# A nanobody against a molybdopterin synthase sulfur carrier subunit

The surface this nanobody covers on the Bacteroidota molybdopterin synthase sulfur carrier subunit is largely nonpolar, edged by basic side chains and a flexible-looking, glycine-rich tail. All structures and effects described here come from computation, not measurement, and real binding may differ.

Target sequence: MPTLIIPTPLRKFTDSQGTFSAPADTVKSLLASLAEAHPGLKPHLFEDSGALRSFIRVYVGDEDIHALQGEDTPLDGRDDVSIIPAIAGGVGRSIL

Starting nanobody: QVQLQESGGGLVQAGGSLRLSCAASGRTFSDYAMGWFRQAPGKEREFVTAISSSGDSTNYADSVKGRFTISRDNAKNTAYLQMNSLKPEDTAVYYCAGQVWGYTSDPKYWDYWGQGTQVTVSS

Co-folded model of the target and the binder:
């Protein structure tokens, strides 16, 4: 099963767990499974339209999915998926 | 979800002090980092300060360091901005804001906003 690495700020919504694994064929289905398992995450990950919030970047391994097939990017059982906010403005890290 | 309401704005003389409050309604105030932004006429909304959900970590814009202090009381669901040594250039509408992510001072990362309270510093 692919593994999603949960960003530290969101772990308050996942019972303090740092990872989430589920059967999923694509990035889209893995994110949907995460939101179903942890409904408190939905407003922090998705717009009302169902689209990911515009500042969120998704990586499969070291590759941004924008350089792949976007949310349709296929996953296998060894893939690590990361969700992180895009950091603009040059500080390069959290202000808190 | 959280709804935010600022209070404590007004007119104050340069060198004076003012304390803003941001009352949160709804559940889970302690889940959110809180911040203050300000917007002067004709300018972009700018970051002033932020405090982590626990209150253990703070950040200040350079223009307010040493003069402004952010705090929070999670039992009262309220964040505060103590503003000392006020200058005419501090005149703006002050907004409190909340976010889960806590990652940058960029307004687009902040999920919840109050309606704003006017602060006017006269010479």
């Amino acid at each position: 099963m692919p593994t999603l690495i949960i960003p530290t700020p969101l772990r308050k919504f996942t019972d303090s767990q740092g990872t989430f694994s589920a059967p999923a064929d694509t990035v889209k289905s893995l994110l949907a499974s995460l939101a179903e398992a942890h409904p408190g995450l939905k407003p922090h990950l998705f717009e009302d339209s169902g689209a990911l919030r515009s500042f969120i970047r998704v990586y499969v391994g070291d590759e941004d999915i924008h350089a792949l097939q976007g949310e349709d990017t296929p996953l296998d059982g060894r893939d690590d998926v990361s969700i992180i906010p895009a950091i603009a403005g040059g500080v390069g890290r959290s202000i808190l | 979800q959280v709804q935010l309401q600022e209070s404590g704005g007004g007119l104050v003389q340069a060198g004076g002090s003012l304390r803003l409050s941001c009352a949160a309604s709804g559940r889970t105030f302690s889940d959110y980092a809180m911040g203050w932004f300000r917007q002067a006429p004709g300018k972009e909304r700018e970051f002033v300060t932020a405090i982590s959900s626990s209150g253990d970590s703070t950040n200040y814009a350079d223009s307010v360091k040493g003069r402004f202090t952010i705090s929070r009381d999670n039992a009262k669901n309220t964040a505060y901005l103590q503003m000392n040594s006020l200058k005419p250039e501090d005149t703006a509408v002050y907004y409190c804001a909340g976010q889960v992510w806590g990652y940058t001072s960029d307004p687009k990362y902040w999920d919840y906003w109050g309606q704003g309270t006017q602060v006017t510093v006269s010479s």

Residues are numbered sequentially along each chain, without an antibody numbering scheme. At the outset, the binder's Trp101, in CDR3, lies among the target's Pro7, Leu10, His44, Leu45, Phe55, Ile56 and Pro85, and hydrogen-bonds to the His44 backbone.

## Around the target's His44 and Phe55

The mutant carrying S53D, D106N and D111Y shows a large gain in predicted affinity. In CDR2, Asp53 forms a salt bridge with the target's Lys12, where serine had no steady contact. In CDR3, Tyr111 gives up aspartate's salt bridge to the target's Arg53, but lies against His44, Arg53 and Phe55 and hydrogen-bonds to His44. Position 106 remains peripheral. The mutations share the credit, and all are carried forward.

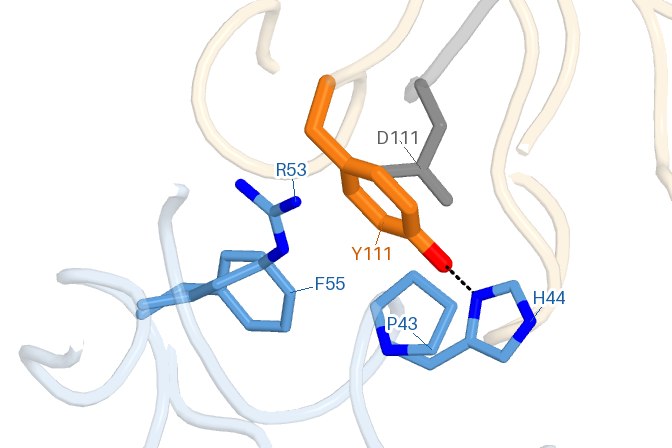
D111Y beside His44, Arg53 and Phe55, with the old side chain gray, the new one orange and target residues blue. Each close-up shows one of several predicted models, with close polar atoms joined by dashes; the text goes by what most predictions agree on, which may be fewer bonds.

Should Y109A be adopted, the target is expected to be held more weakly. In CDR3, Tyr109 covers the target's Phe55, Pro85, Ala86 and Ile87 and hydrogen-bonds to the backbone there. Alanine retains only Phe55 and Ile87, and the binder shifts. A methyl group seems too small for this patch, and tyrosine stays.

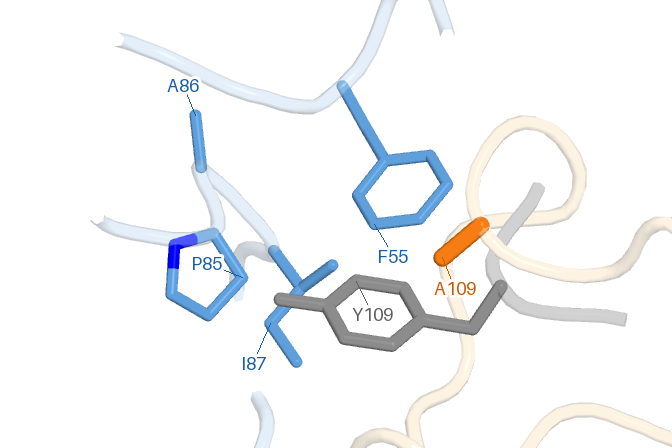
Y109A beside the target's Phe55, Pro85, Ala86 and Ile87.

Through Y32R, predicted affinity falls steeply. Tyr32, in CDR1, rests against the target's His44, whereas the arginine mutant cannot be placed reliably. A flexible cation may be a poor substitute for a ring beside histidine. Tyr32 is retained.

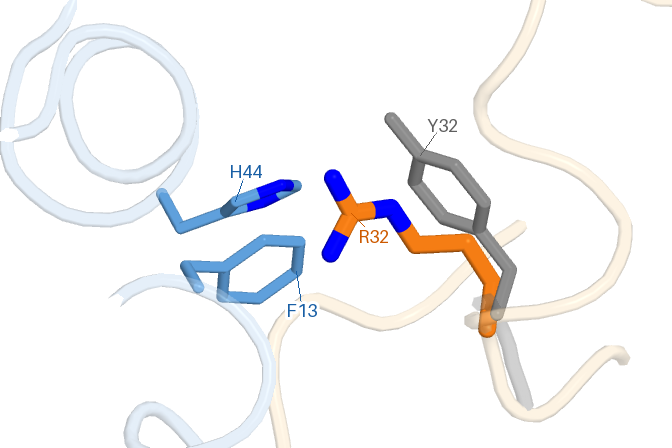
Y32R, laid onto the earlier pose, near the target's Phe13 and His44.

Mutant Y111E suffers a large loss in computed affinity and has no dependable binding position. Glutamate could in principle pair with the target's Arg53, but lacks the ring that covers His44 and Phe55. Tyr111 stays, and this single mutation suggests that it contributed to the earlier gain.

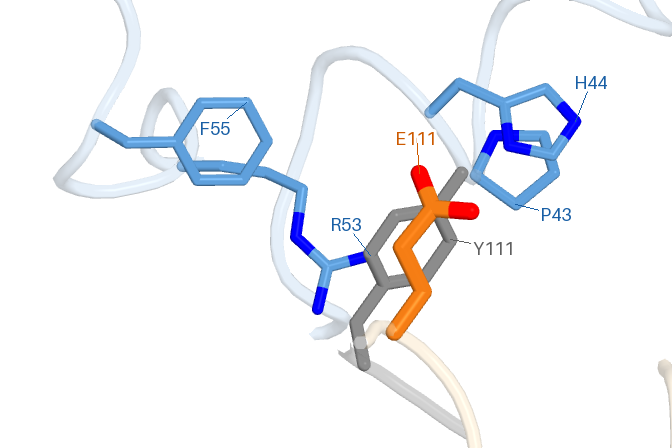
Y111E near the target's Pro43, His44, Arg53 and Phe55.

## The target's tail and nonpolar face

With Y103V, the model expects a tighter hold. Tyr103, in CDR3, leans on the target's terminal Ile95 and Leu96, while valine has no steady partner. Meanwhile, the binder's Trp101 gains contact with Pro9. Releasing the tail may let the loop seat better, and this becomes the best design so far.

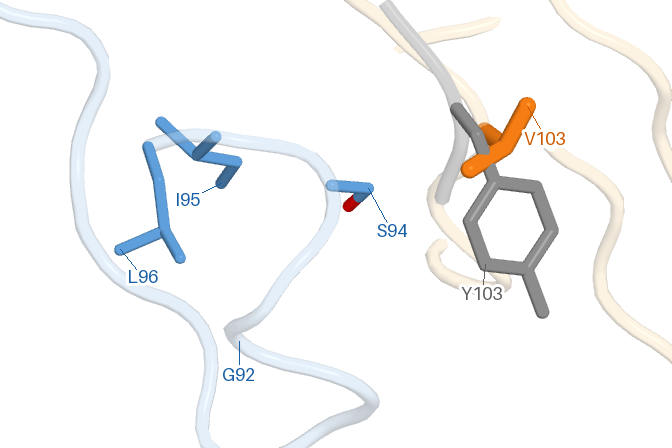
Y103V near the target's Ser94, Ile95 and Leu96.

N59Y, V100I and Y109V together raise predicted affinity. In CDR3, Ile100 keeps valine's contacts with the target's Phe13 and His44 and also reaches Pro9. Val109 lies against Phe55 and Ile87, without tyrosine's hydrogen bond to Ala86. Tyr59, in CDR2, has no steady contact here. The binder shifts, and its Thr104 hydrogen-bonds to the Ile87 backbone. All three mutations are kept, though their separate effects are unknown.

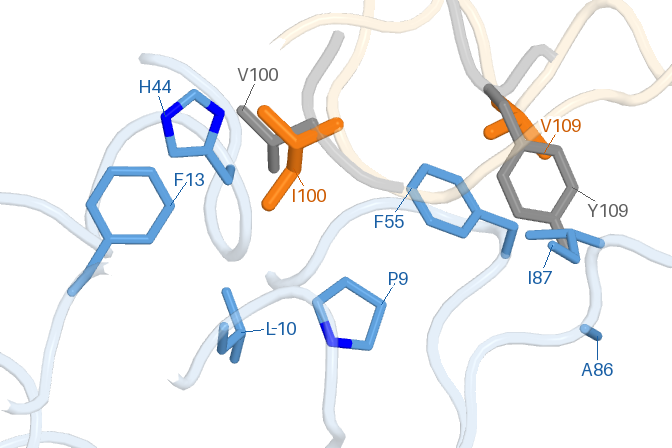
V100I and Y109V among the target's Pro9, Phe13, His44, Phe55 and Ile87.

## The target's helical patches

Mutant D31Y shows a gain in predicted affinity. Asp31, in CDR1, touches the target's Lys12 and hydrogen-bonds to it through the binder's backbone. Tyrosine loses that bond but spans Lys12 and Phe13, taking over the latter from the binder's Ile100. Its ring plausibly suits both lysine's hydrocarbon stem and the neighboring aromatic. This is now the best design so far.

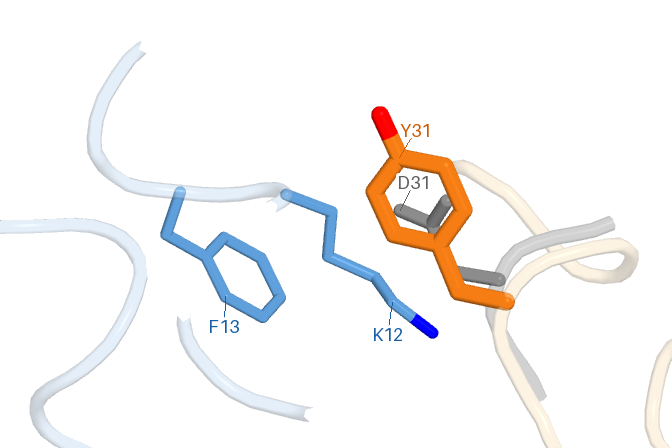
D31Y against the target's Lys12 and Phe13.

Should I100N, V109M and Y111E be combined, the predicted hold is far weaker. No reliable pose emerges to replace the old packing against the target's Pro9, His44, Phe55 and Ile87. Y111E is damaging alone, so little can be said of the other mutations, and none is kept.

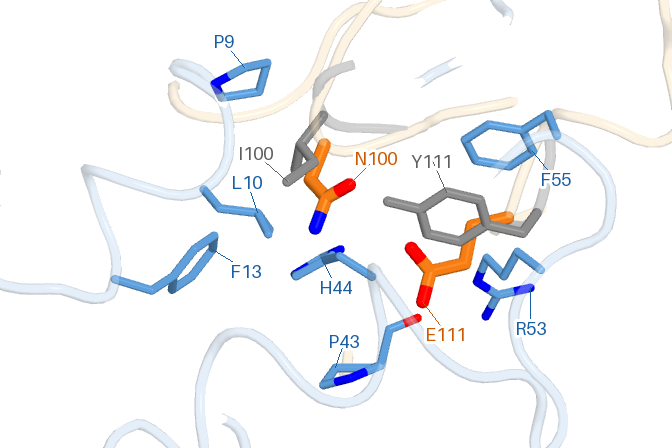
I100N and Y111E, laid onto the earlier pose, near the target's Pro9, His44, Arg53 and Phe55.

With I100L, computed affinity drops sharply. Leucine keeps isoleucine's contacts with the target's Pro9 and His44 and adds Leu10 and Phe13, so the contacts do not explain the loss. The branching next to the backbone, shared by isoleucine and valine, may help shape CDR3. Ile100 stays.

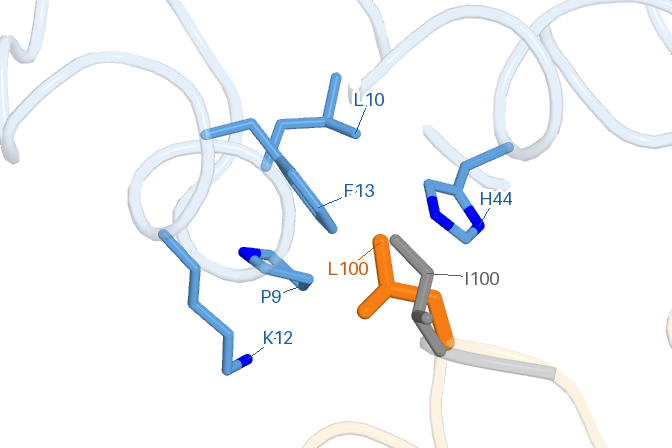
I100L among the target's Pro9, Leu10, Phe13 and His44.

The mutant with I100A, V109W and Y111Q shows a large predicted loss and is set aside. Ala100 no longer reaches the target's Pro9, Trp109 adds Pro85, and Gln111 hydrogen-bonds to Pro43 and His44 but leaves Phe55. The binder moves, and its Trp101 loses packing against Pro9 and His44. The new contacts apparently cannot offset the disturbed center.

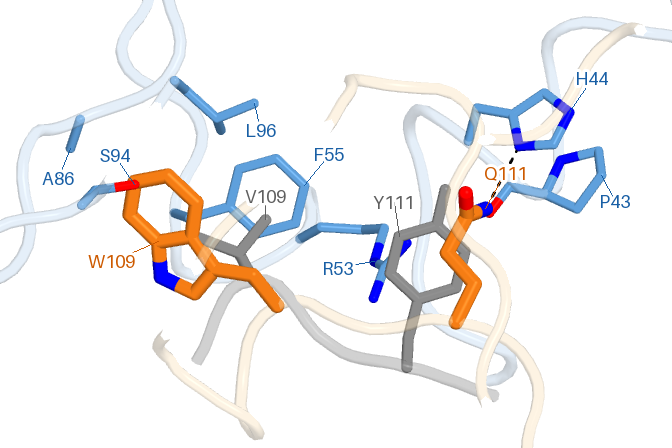
V109W and Y111Q near the target's Pro43, His44, Arg53 and Phe55.

Should Y31W, Y32R and Y111D be adopted, binding is expected to be much weaker. The tyrosines that cover the target's Lys12, Phe13, His44 and Phe55 are replaced, and the complex cannot be modelled with confidence. Y32R alone might account for this, leaving Trp31 unjudged. The tyrosines remain.

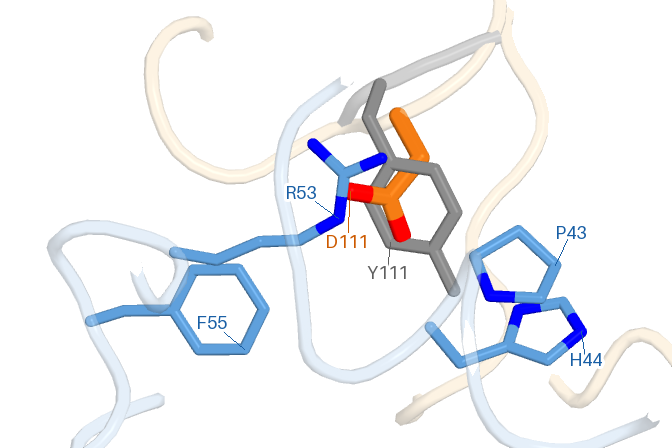
Y111D, laid onto the earlier pose, near the target's His44, Arg53 and Phe55.

## From the target's Gly90 to its Lys12

S105G leaves predicted affinity about level. Ser105, in CDR3, hydrogen-bonds to the backbone of the target's Gly90, whereas glycine only grazes the tail. The binder's Tyr59 gains a bond to the Arg93 backbone, so the serine's bond appears dispensable or replaceable. The best design so far keeps Ser105.

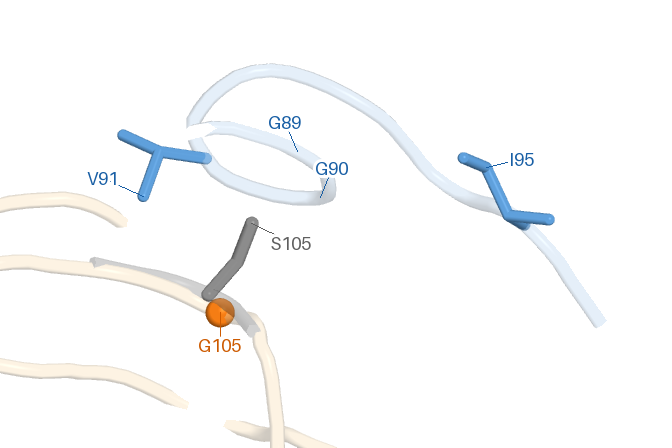
S105G beside the target's Gly89, Gly90 and Val91.

Mutant Y31N shows a loss in modelled affinity and is not kept. Like the original aspartate, asparagine touches the target's Lys12 and bonds to it through the backbone, but leaves Phe13 to the binder's Ile100. This supports a role for the ring.

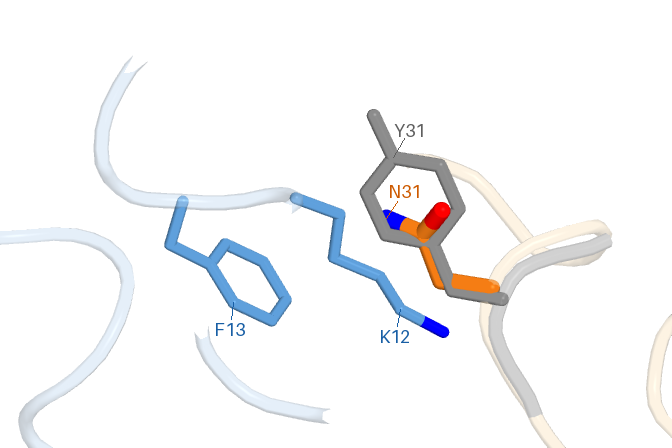
Y31N beside the target's Lys12 and Phe13.

If Y31N, Y32R and I100E are combined, the expected hold is far weaker, and no convincing pose is found. The first two are each unfavorable alone, and glutamate brings charge to a position that packed against the target's Pro9 and His44. All are dropped.

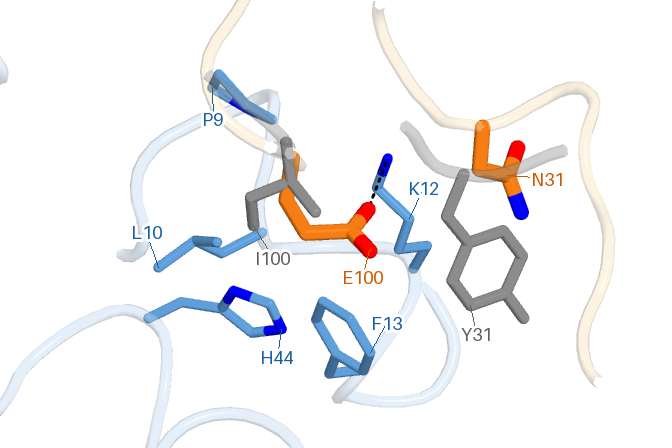
I100E and Y31N near the target's Pro9, Lys12, Phe13 and His44.

## Across the CDR3 footprint and its CDR1 edge

Through I100V, S105P and Y111D, predicted affinity falls greatly. Val100 trades the target's Pro9 for Phe13, and Pro105 loses the bond to Gly90. Asp111 restores the Arg53 salt bridge and hydrogen-bonds to His44, but abandons Phe55. The binder shifts, and its Tyr32 leaves His44. The ion pair seemingly does not repay these losses, and the mutant is discarded.

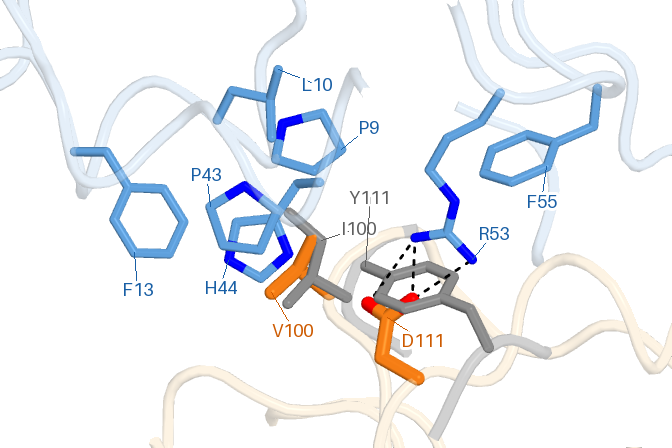
I100V and Y111D near the target's Pro9, Phe13, His44, Arg53 and Phe55.

Mutant Y31R shows a large loss in predicted affinity. Arginine touches the target's Lys12 and Phe13, as tyrosine does, and adds a backbone hydrogen bond. Contacts alone do not explain the result, but a positive charge beside Lys12 may be repelled. Tyr31 stays.

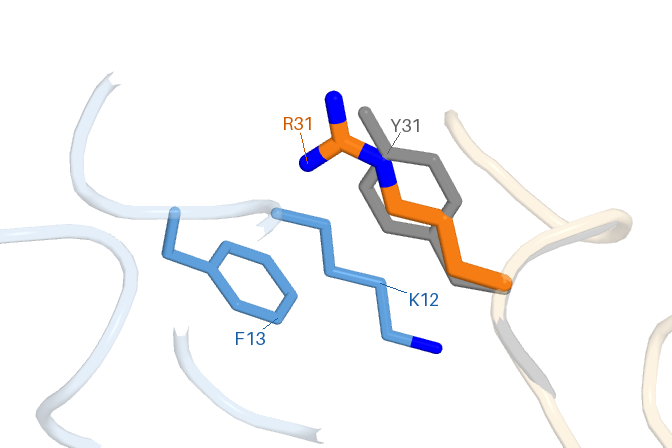
Y31R against the target's Lys12 and Phe13.

Should T104D, V109A and Y112V be adopted, the computed hold weakens greatly. Asp104 touches the target's Ile87 without threonine's hydrogen bond, Ala109 loses Phe55, and Val112 gives up a glancing contact with Pro43 and His44. The binder shifts, loosening its Trp101 from His44. The cause cannot be isolated, and none of these mutations is retained.

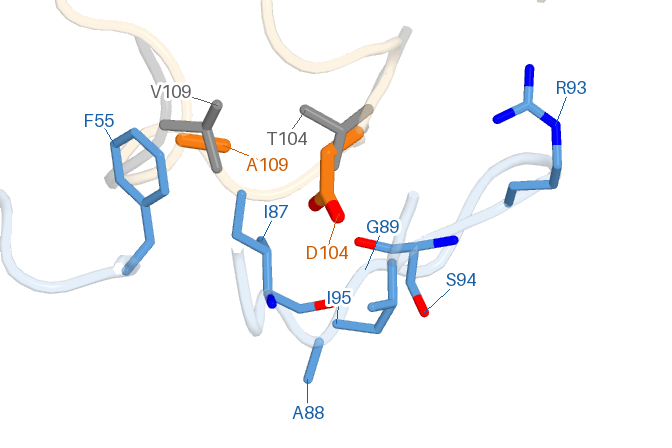
T104D and V109A near the target's Phe55 and Ile87.

## The interface as a whole

The best design overall carries D31Y, S53D, N59Y, V100I, Y103V, D106N, Y109V and D111Y. It is predicted to bind far better than the start, with a confidently modelled interface in which its Tyr59 also touches the target's Val91.

Final nanobody: QVQLQESGGGLVQAGGSLRLSCAASGRTFSYYAMGWFRQAPGKEREFVTAISDSGDSTYYADSVKGRFTISRDNAKNTAYLQMNSLKPEDTAVYYCAGQIWGVTSNPKVWYYWGQGTQVTVSS

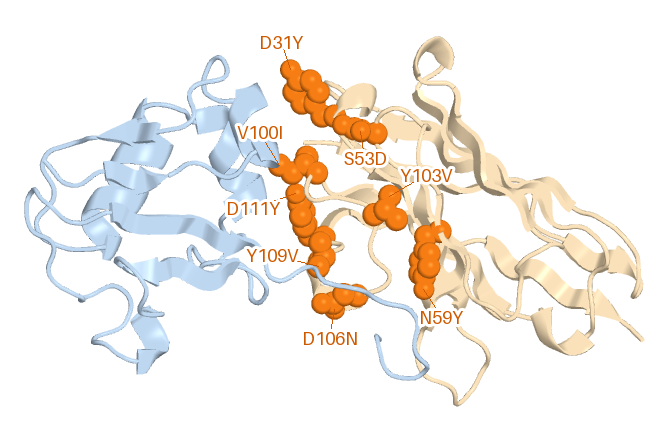
The final complex, with the target pale blue, the binder pale orange and mutated side chains as orange spheres.

The predictions favor a nonpolar center flanked by rings. The binder's Trp101, never mutated, anchors the center. Position 100 favors isoleucine against the target's Pro9 and His44, and position 109 appears to need more bulk than alanine against Phe55 and Ile87. Tyrosine suits position 31 over Lys12 and Phe13, position 32 against His44, and position 111 across His44, Arg53 and Phe55. The binder's Asp53 complements Lys12 and its Thr104 bonds to the Ile87 backbone, though neither is tested alone.

Contacts with the far end of the target's tail seem expendable, and valine is preferred to tyrosine at binder position 103. The predictions argue against arginine at 31 or 32, leucine at 100, and an acid in place of the ring at 111.